# Side-chain changes in a minibinder for a PTS EIIA domain

A binder for this site must cover exposed nonpolar side chains while accommodating the charged and polar groups around them. The target is a PTS EIIA type-2 domain-containing protein from a Cellvibrionales bacterium, and the binder is a 70-residue helical miniprotein. All complexes are computer models, and all binding outcomes are predicted from them rather than measured.

Target sequence: MKLKPLLSPTRIALQVSLSSKKKSLQAVSELFAKDIPSISKDLVFDALTDREKLGTTGLGDGIAIPHCRYADCCEPLCAIMTLTDGGVSFDASDGKNVDLLWALIVPIDANDDHLQALALMAEKLTKTEICQAIRQAQDPAKLYLLLTNDSH

Starting binder: SEEDEEERRAEKIMDFLAQIYMDLFMDDDAENPPPGSNSKSERSAARYFPREFAMILVIRYLRRIIRRLQ

A model of the two together, with the target as the first chain:
Amino acid sequence: MKLKPLLSPTRIALQVSLSSKKKSLQAVSELFAKDIPSISKDLVFDALTDREKLGTTGLGDGIAIPHCRYADCCEPLCAIMTLTDGGVSFDASDGKNVDLLWALIVPIDANDDHLQALALMAEKLTKTEICQAIRQAQDPAKLYLLLTNDSH
Amino acid sequence: SEEDEEERRAEKIMDFLAQIYMDLFMDDDAENPPPGSNSKSERSAARYFPREFAMILVIRYLRRIIRRLQ
Repeated sequence: MKLKPLLSPTRIALQVSLSSKKKSLQAVSELFAKDIPSISKDLVFDALTDREKLGTTGLGDGIAIPHCRYADCCEPLCAIMTLTDGGVSFDASDGKNVDLLWALIVPIDANDDHLQALALMAEKLTKTEICQAIRQAQDPAKLYLLLTNDSH
Repeated sequence: SEEDEEERRAEKIMDFLAQIYMDLFMDDDAENPPPGSNSKSERSAARYFPREFAMILVIRYLRRIIRRLQ
């Protein structure tokens, strides 16, 4: 599995100004529905929110990975959003605001074959230079090409 | 050193990804004894262990997948 089918330029929103975690989860849910009309933004938002109630999806260093199962998706799907104005509080353990969100939704019947989506995300998010490039990006199509080019 | 700090950061990320794996891919129907319905892989068996051991198994599996990607 490669990263390219998990992303779309339409599911990338950069330098967004938002005031809260709730609004950031709403905006991410809208990215999925904007690109894939069969996805309900309200149901994705509810699922992301329900997961967040169990504990933060902020991993630290300004990064959050909102995630959930979603009944009406057939494949794992990602959305990427960066925030301006210092980001939003996510209750991450290091106390830092989140300015980089990489969301993941998966089918209810997700299996071991879909686990590769997490590994692909890990490959990118563990590289400091990639995270910095995401934060500095201003063009979703250029960022999409950067992340889905199979070099490094 | 810088290499030690990168390694610690990668370990934190892997821990968090293992938690996400458990959230998304574990058959978590707690109302009944865990069924053998997820006998498709060793990863499903992780739900039969204390959480600490399940996390170790998931992290080992994720590292194996990442090595196959690179």

The binder meets the target mainly through helices 1 and 3. Each mutant is compared with the template, the leading design at that point, and every change is made in the binder.

## 1. I13V and I65M

I13 in helix 1 touches target T126, and binder I65 in helix 3 touches target A119. The mutant scores above the starting design and becomes the template. V13 reaches target L125 as well as T126, M65 moves to target Q116, and binder E6 gains hydrogen bonds to target T128. The pair may seat the helices better, but their contributions cannot be separated.

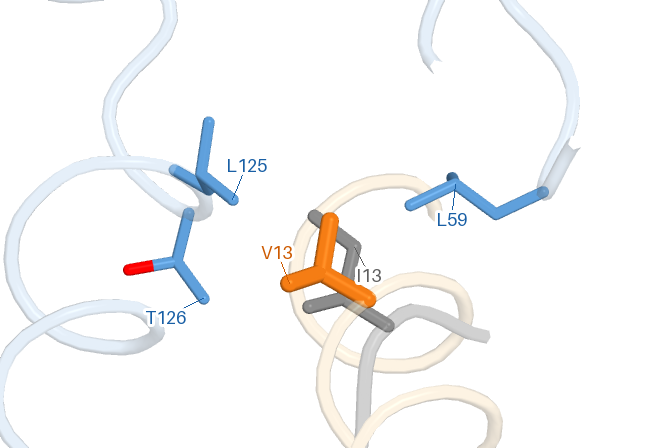
I13V is shown near target L59, L125 and T126, with the old side chain gray, the new one orange and target residues blue. These views use one predicted model apiece and draw its polar contacts as dashes; the discussion ignores those that don't recur across predictions.

## 2. E6L and F16H

In helix 1, E6 hydrogen-bonds to target T128 and lies near the like-charged E129, while F16 covers target T57, G58, L59 and I65. This pair scores far below the template. The model finds no reliable binding arrangement, so there are no new contacts to show which change matters.

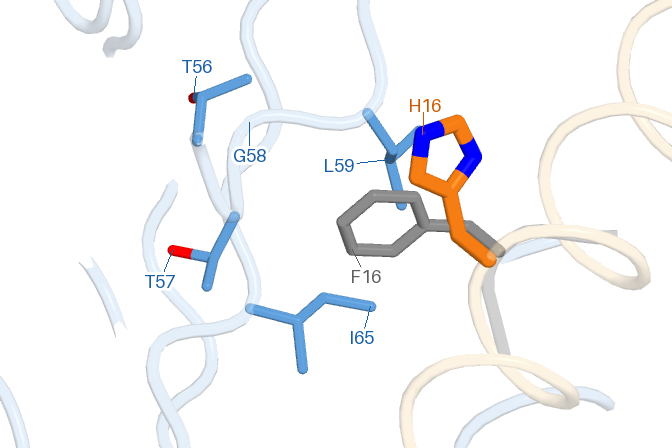
F16H is shown with target T56, T57, G58, L59 and I65.

## 3. F16W, I20K and R43Q

F16 lies over the target's T57–L59 loop, I20 in helix 1 touches target I65, H67 and L118, and loop residue R43 forms a salt bridge with target D112. The result falls far below the template, again without a dependable placement. Burying lysine among largely nonpolar neighbors is a plausible cost, as is tryptophan's bulk, though neither is tested alone.

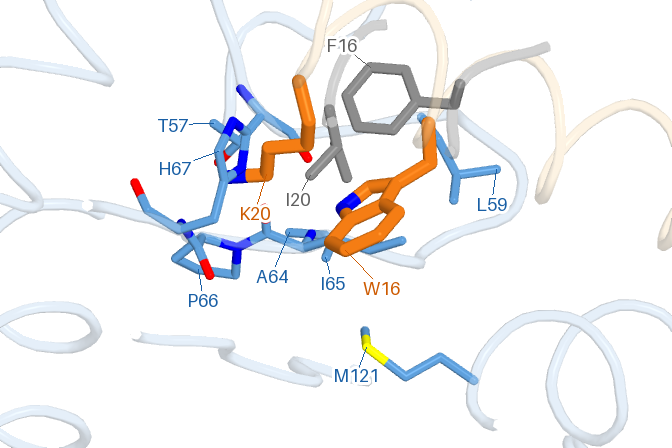
F16W and I20K, overlaid on the earlier pose, appear with target T57, L59, I65, H67 and M121.

## 4. E6L and R43Q

E6 and R43 make polar links to target T128 and D112, respectively. Changing both scores below the template. L6 only grazes T128, and Q43 has no lasting partner. Giving up both links with nothing in return may explain the decline.

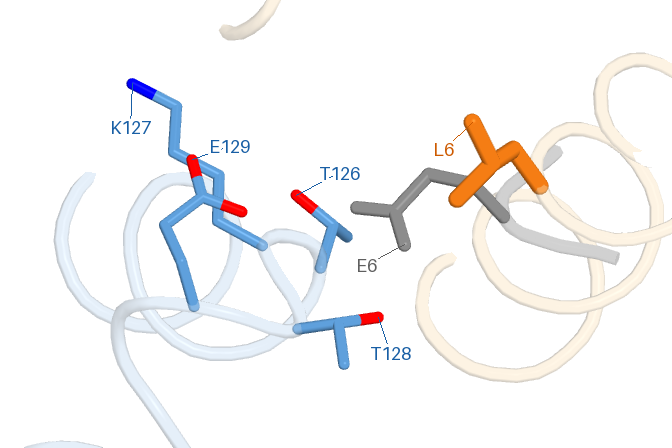
E6L is shown beside target T126, K127, T128 and E129.

## 5. L17F

L17, in the middle of helix 1, touches target I65 and A122. With phenylalanine here, the design scores above the template and replaces it. F17 keeps those partners and adds target L118, M121 and L125, suggesting that the ring fills a hydrophobic hollow that leucine leaves partly empty. Binder D27 gains a salt bridge to target R69, and the improvement comes despite E6 losing its hydrogen bonds.

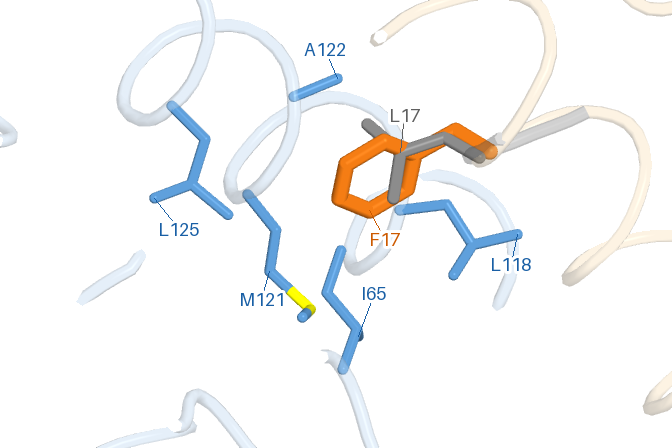
L17F is shown among target I65, L118, M121, A122 and L125.

## 6. R43H

R43 still pairs with target D112 from its loop. The mutant scores level with the template and is not kept. H43 makes no persistent contact, so this salt bridge appears dispensable, perhaps because water competes for exposed charges.

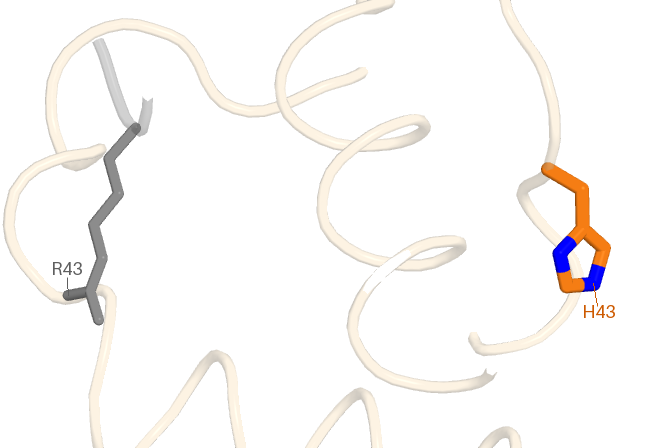
R43H is shown with the old binder overlaid on the new pose and no target residue near enough to draw.

## 7. P35T, Y61M and Q70L

Loop residue P35 and helix 3 residue Y61 both touch target L115, while terminal Q70 brushes target E123 and K127. The outcome is essentially unchanged, and the template stays. T35 loses its contact, M61 retains L115, and L70 rests against E123. Binder L24 also loses a backbone hydrogen bond to target R69. Small gains and losses may cancel.

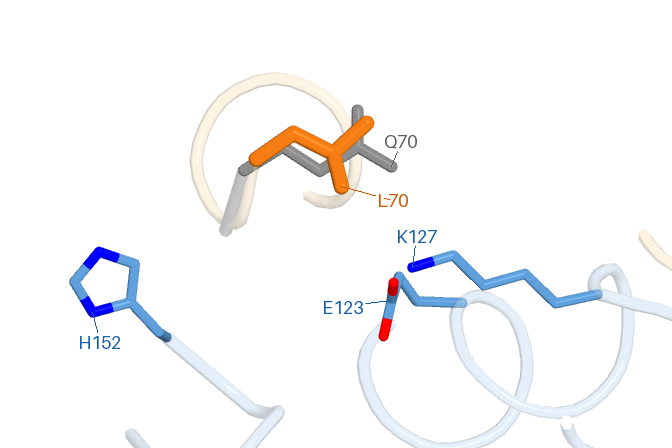
Q70L is shown near target E123, K127 and H152.

## 8. R9Q and V13T

R9 in helix 1 forms a salt bridge with target D61 and hydrogen-bonds to the backbone of L125 and T126. V13 touches target L59 and T126. This mutant scores below the template. Q9 keeps only a hydrogen bond to D61, and T13 loses L59. Glutamine's shorter reach and threonine's polarity could both contribute.

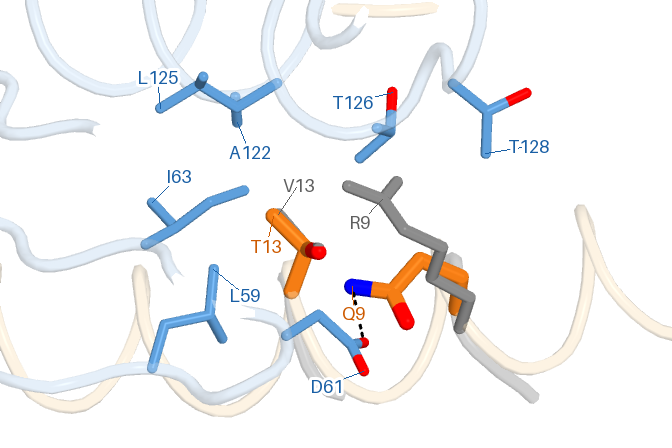
R9Q and V13T appear with target L59, D61, A122, L125 and T126.

## 9. R9E and Y21F

R9 links target D61 to the backbone at L125 and T126, and Y21 in helix 1 lies against target L115 and L118. The design comes in below the template. F21 preserves both leucine contacts, whereas E9 loses the hydrogen bonds and places a negative charge near D61. The charge reversal is the likelier cause, although it is not isolated.

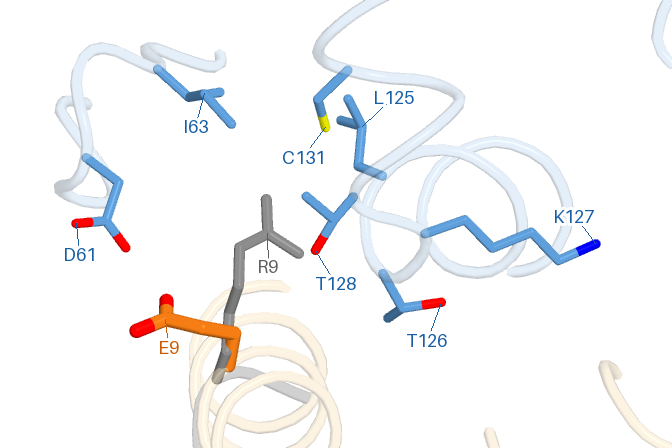
R9E is shown with target D61, I63, L125, T126 and K127.

## 10. A10I and Y61R

A10 in helix 1 scarcely reaches target T126, and Y61 touches target L115. Together the changes score above the template and are carried forward. I10 settles against T126, R61 keeps L115, probably through its aliphatic stem, and binder V13 gains target A122. Fuller packing may outweigh the loss of R9's salt bridge and L24's backbone hydrogen bond, but neither change can be credited alone.

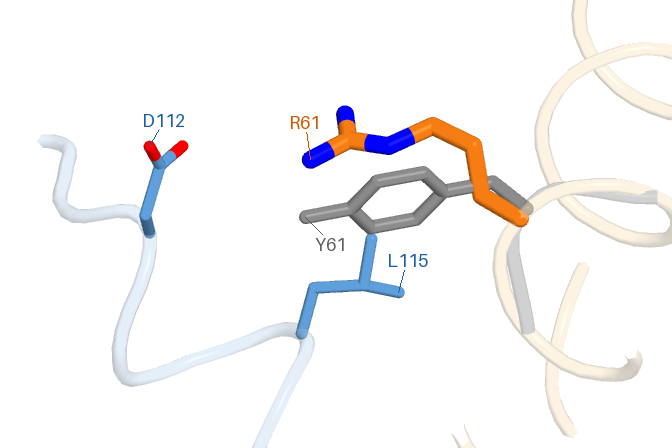
Y61R is shown beside target D112 and L115.

## 11. Q70F

Terminal Q70 makes only glancing contact with target E123. Phenylalanine scores below the template. F70 lies against target E123 and K127, so added contact does not itself help. A large ring may suit this charged edge poorly, though the contacts do not establish why.

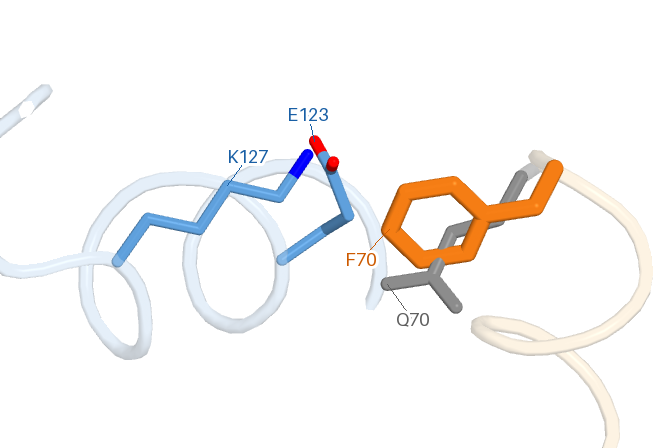
Q70F is shown with target E123 and K127.

## 12. F17L, L62A and I66R

F17 fills the hollow around target M121. In helix 3, L62 touches target L115, L118 and A119, and I66 touches target A119, A122 and E123. The triple mutant scores far below the template. The binder shifts, L17 retains only M121 and A122, and both A62 and R66 disengage. Reversing L17F probably accounts for part of the drop, with lost helix 3 packing adding to it.

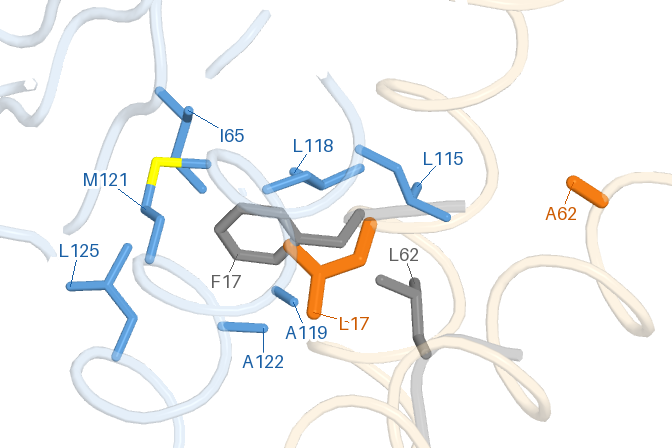
F17L and L62A appear with target I65, L115, L118, A119, M121, A122 and L125.

## 13. F25D and I59Y

F25, in the loop after helix 1, touches target A110 and H114, while binder I59 in helix 3 has no stable target partner. The mutant roughly ties the template and is set aside. D25 hydrogen-bonds to target N111, binder Y21 gains target H114, and Y59 stays out of contact. The new interactions may compensate for the missing ring.

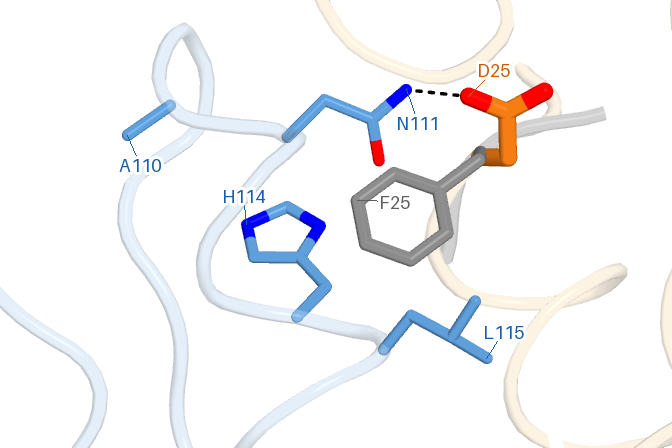
F25D is shown with target A110, N111, H114 and L115.

## 14. F16H, F25D and I56A

F16 covers target T57–L59 and I65, F25 touches target A110 and H114, and I56 in helix 3 makes no regular target contact. This combination scores above the template and takes its place. H16 retains T57, L59 and I65 and adds a hydrogen bond to the T57 backbone. D25 only skims target N111, A56 remains uninvolved, and binder Y21 again gains target H114.

A ring that also hydrogen-bonds may suit this loop, though F16H is not isolated. It also appears in mutant 2, so its effect seems to depend on the rest of the binder.

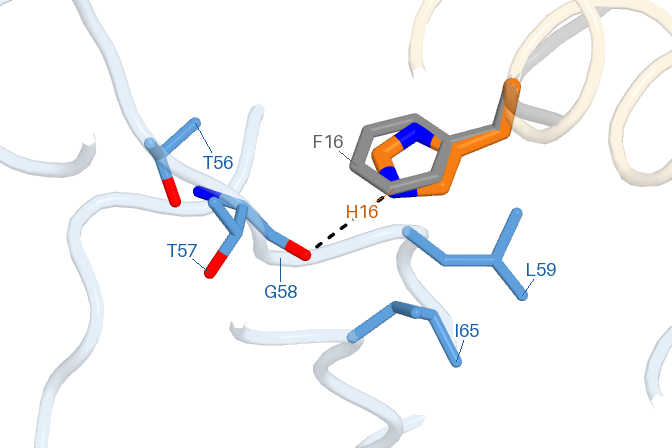
F16H is shown against target T56, T57, G58, L59 and I65.

## 15. I66V

I66 in helix 3 spans target A119, A122 and E123. Valine scores on a par with the template, which is retained. V66 loses A122, but binder L69 gains target A119 and binder D28 pairs with target R69, possibly offsetting the smaller side chain.

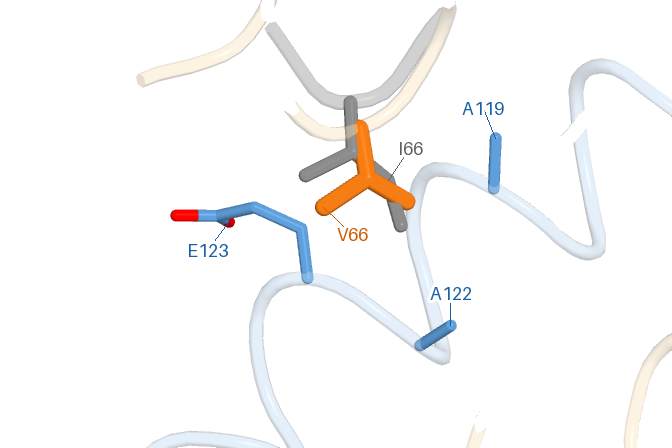
I66V is shown with target A119, A122 and E123.

## 16. L24M and L69R

L24 at the end of helix 1 touches target H67, C68 and V106, and binder L69 in helix 3 touches target L120 and E123. The mutant scores below the template. M24 loses C68 but gains a backbone hydrogen bond to target R69, while the binder's new R69 forms salt bridges with target E123 and D150. Binder D23 loses its hydrogen bond to target H67 and its packing against target R51. The new polar links may not repay this disturbance.

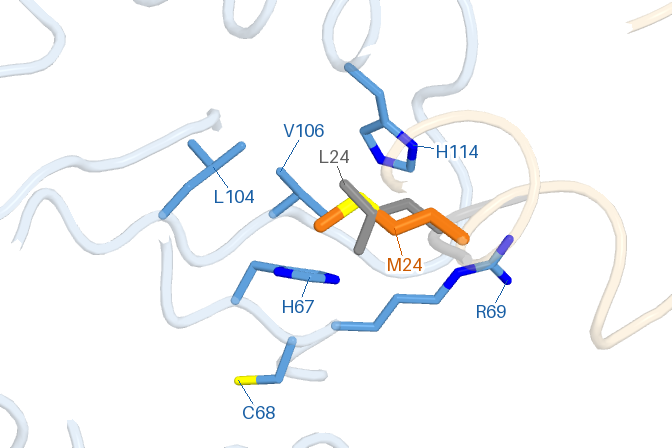
L24M is shown among target H67, C68, R69, L104, V106 and H114.

## What the target wants from a binder

The best design is mutant 14, which carries A10I, I13V, F16H, L17F, F25D, I56A, Y61R and I65M. It scores far above the starting binder and has a confidently modeled interface.

Final binder: SEEDEEERRIEKVMDHFAQIYMDLDMDDDAENPPPGSNSKSERSAARYFPREFAMALVIRRLRRMIRRLQ

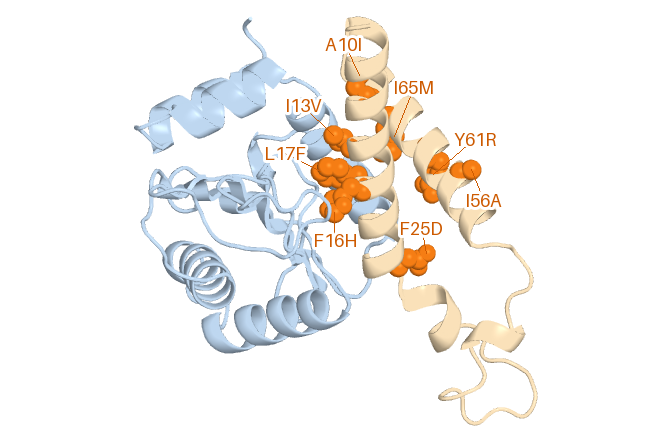
The final complex shows the target in pale blue, the binder in pale orange and side chains that differ from the start as orange spheres.

The predictions favor a hydrophobic center, most clearly phenylalanine at binder position 17, against target I65, L118, M121, A122 and L125. Aliphatic side chains at binder positions 10, 13, 20 and 24 and an aromatic ring at 21 extend this surface along helix 1. From helix 3, nonpolar residues at 62, 65, 66 and 69 cover the target's L115–E123 stretch, with valine tolerated at 66.

At the margins, the favored design has binder R9 and H16 hydrogen-bonding to the target backbone, and binder D23 engaging target R51 and H67. Binder positions 25, 43 and 61 are more permissive.

The models disfavor phenylalanine at 70 and, on evidence from combined changes, an acid at 9, charge at 20 or 66, and smaller side chains at 17 and 62. Extra peripheral salt bridges do not reliably improve predicted binding.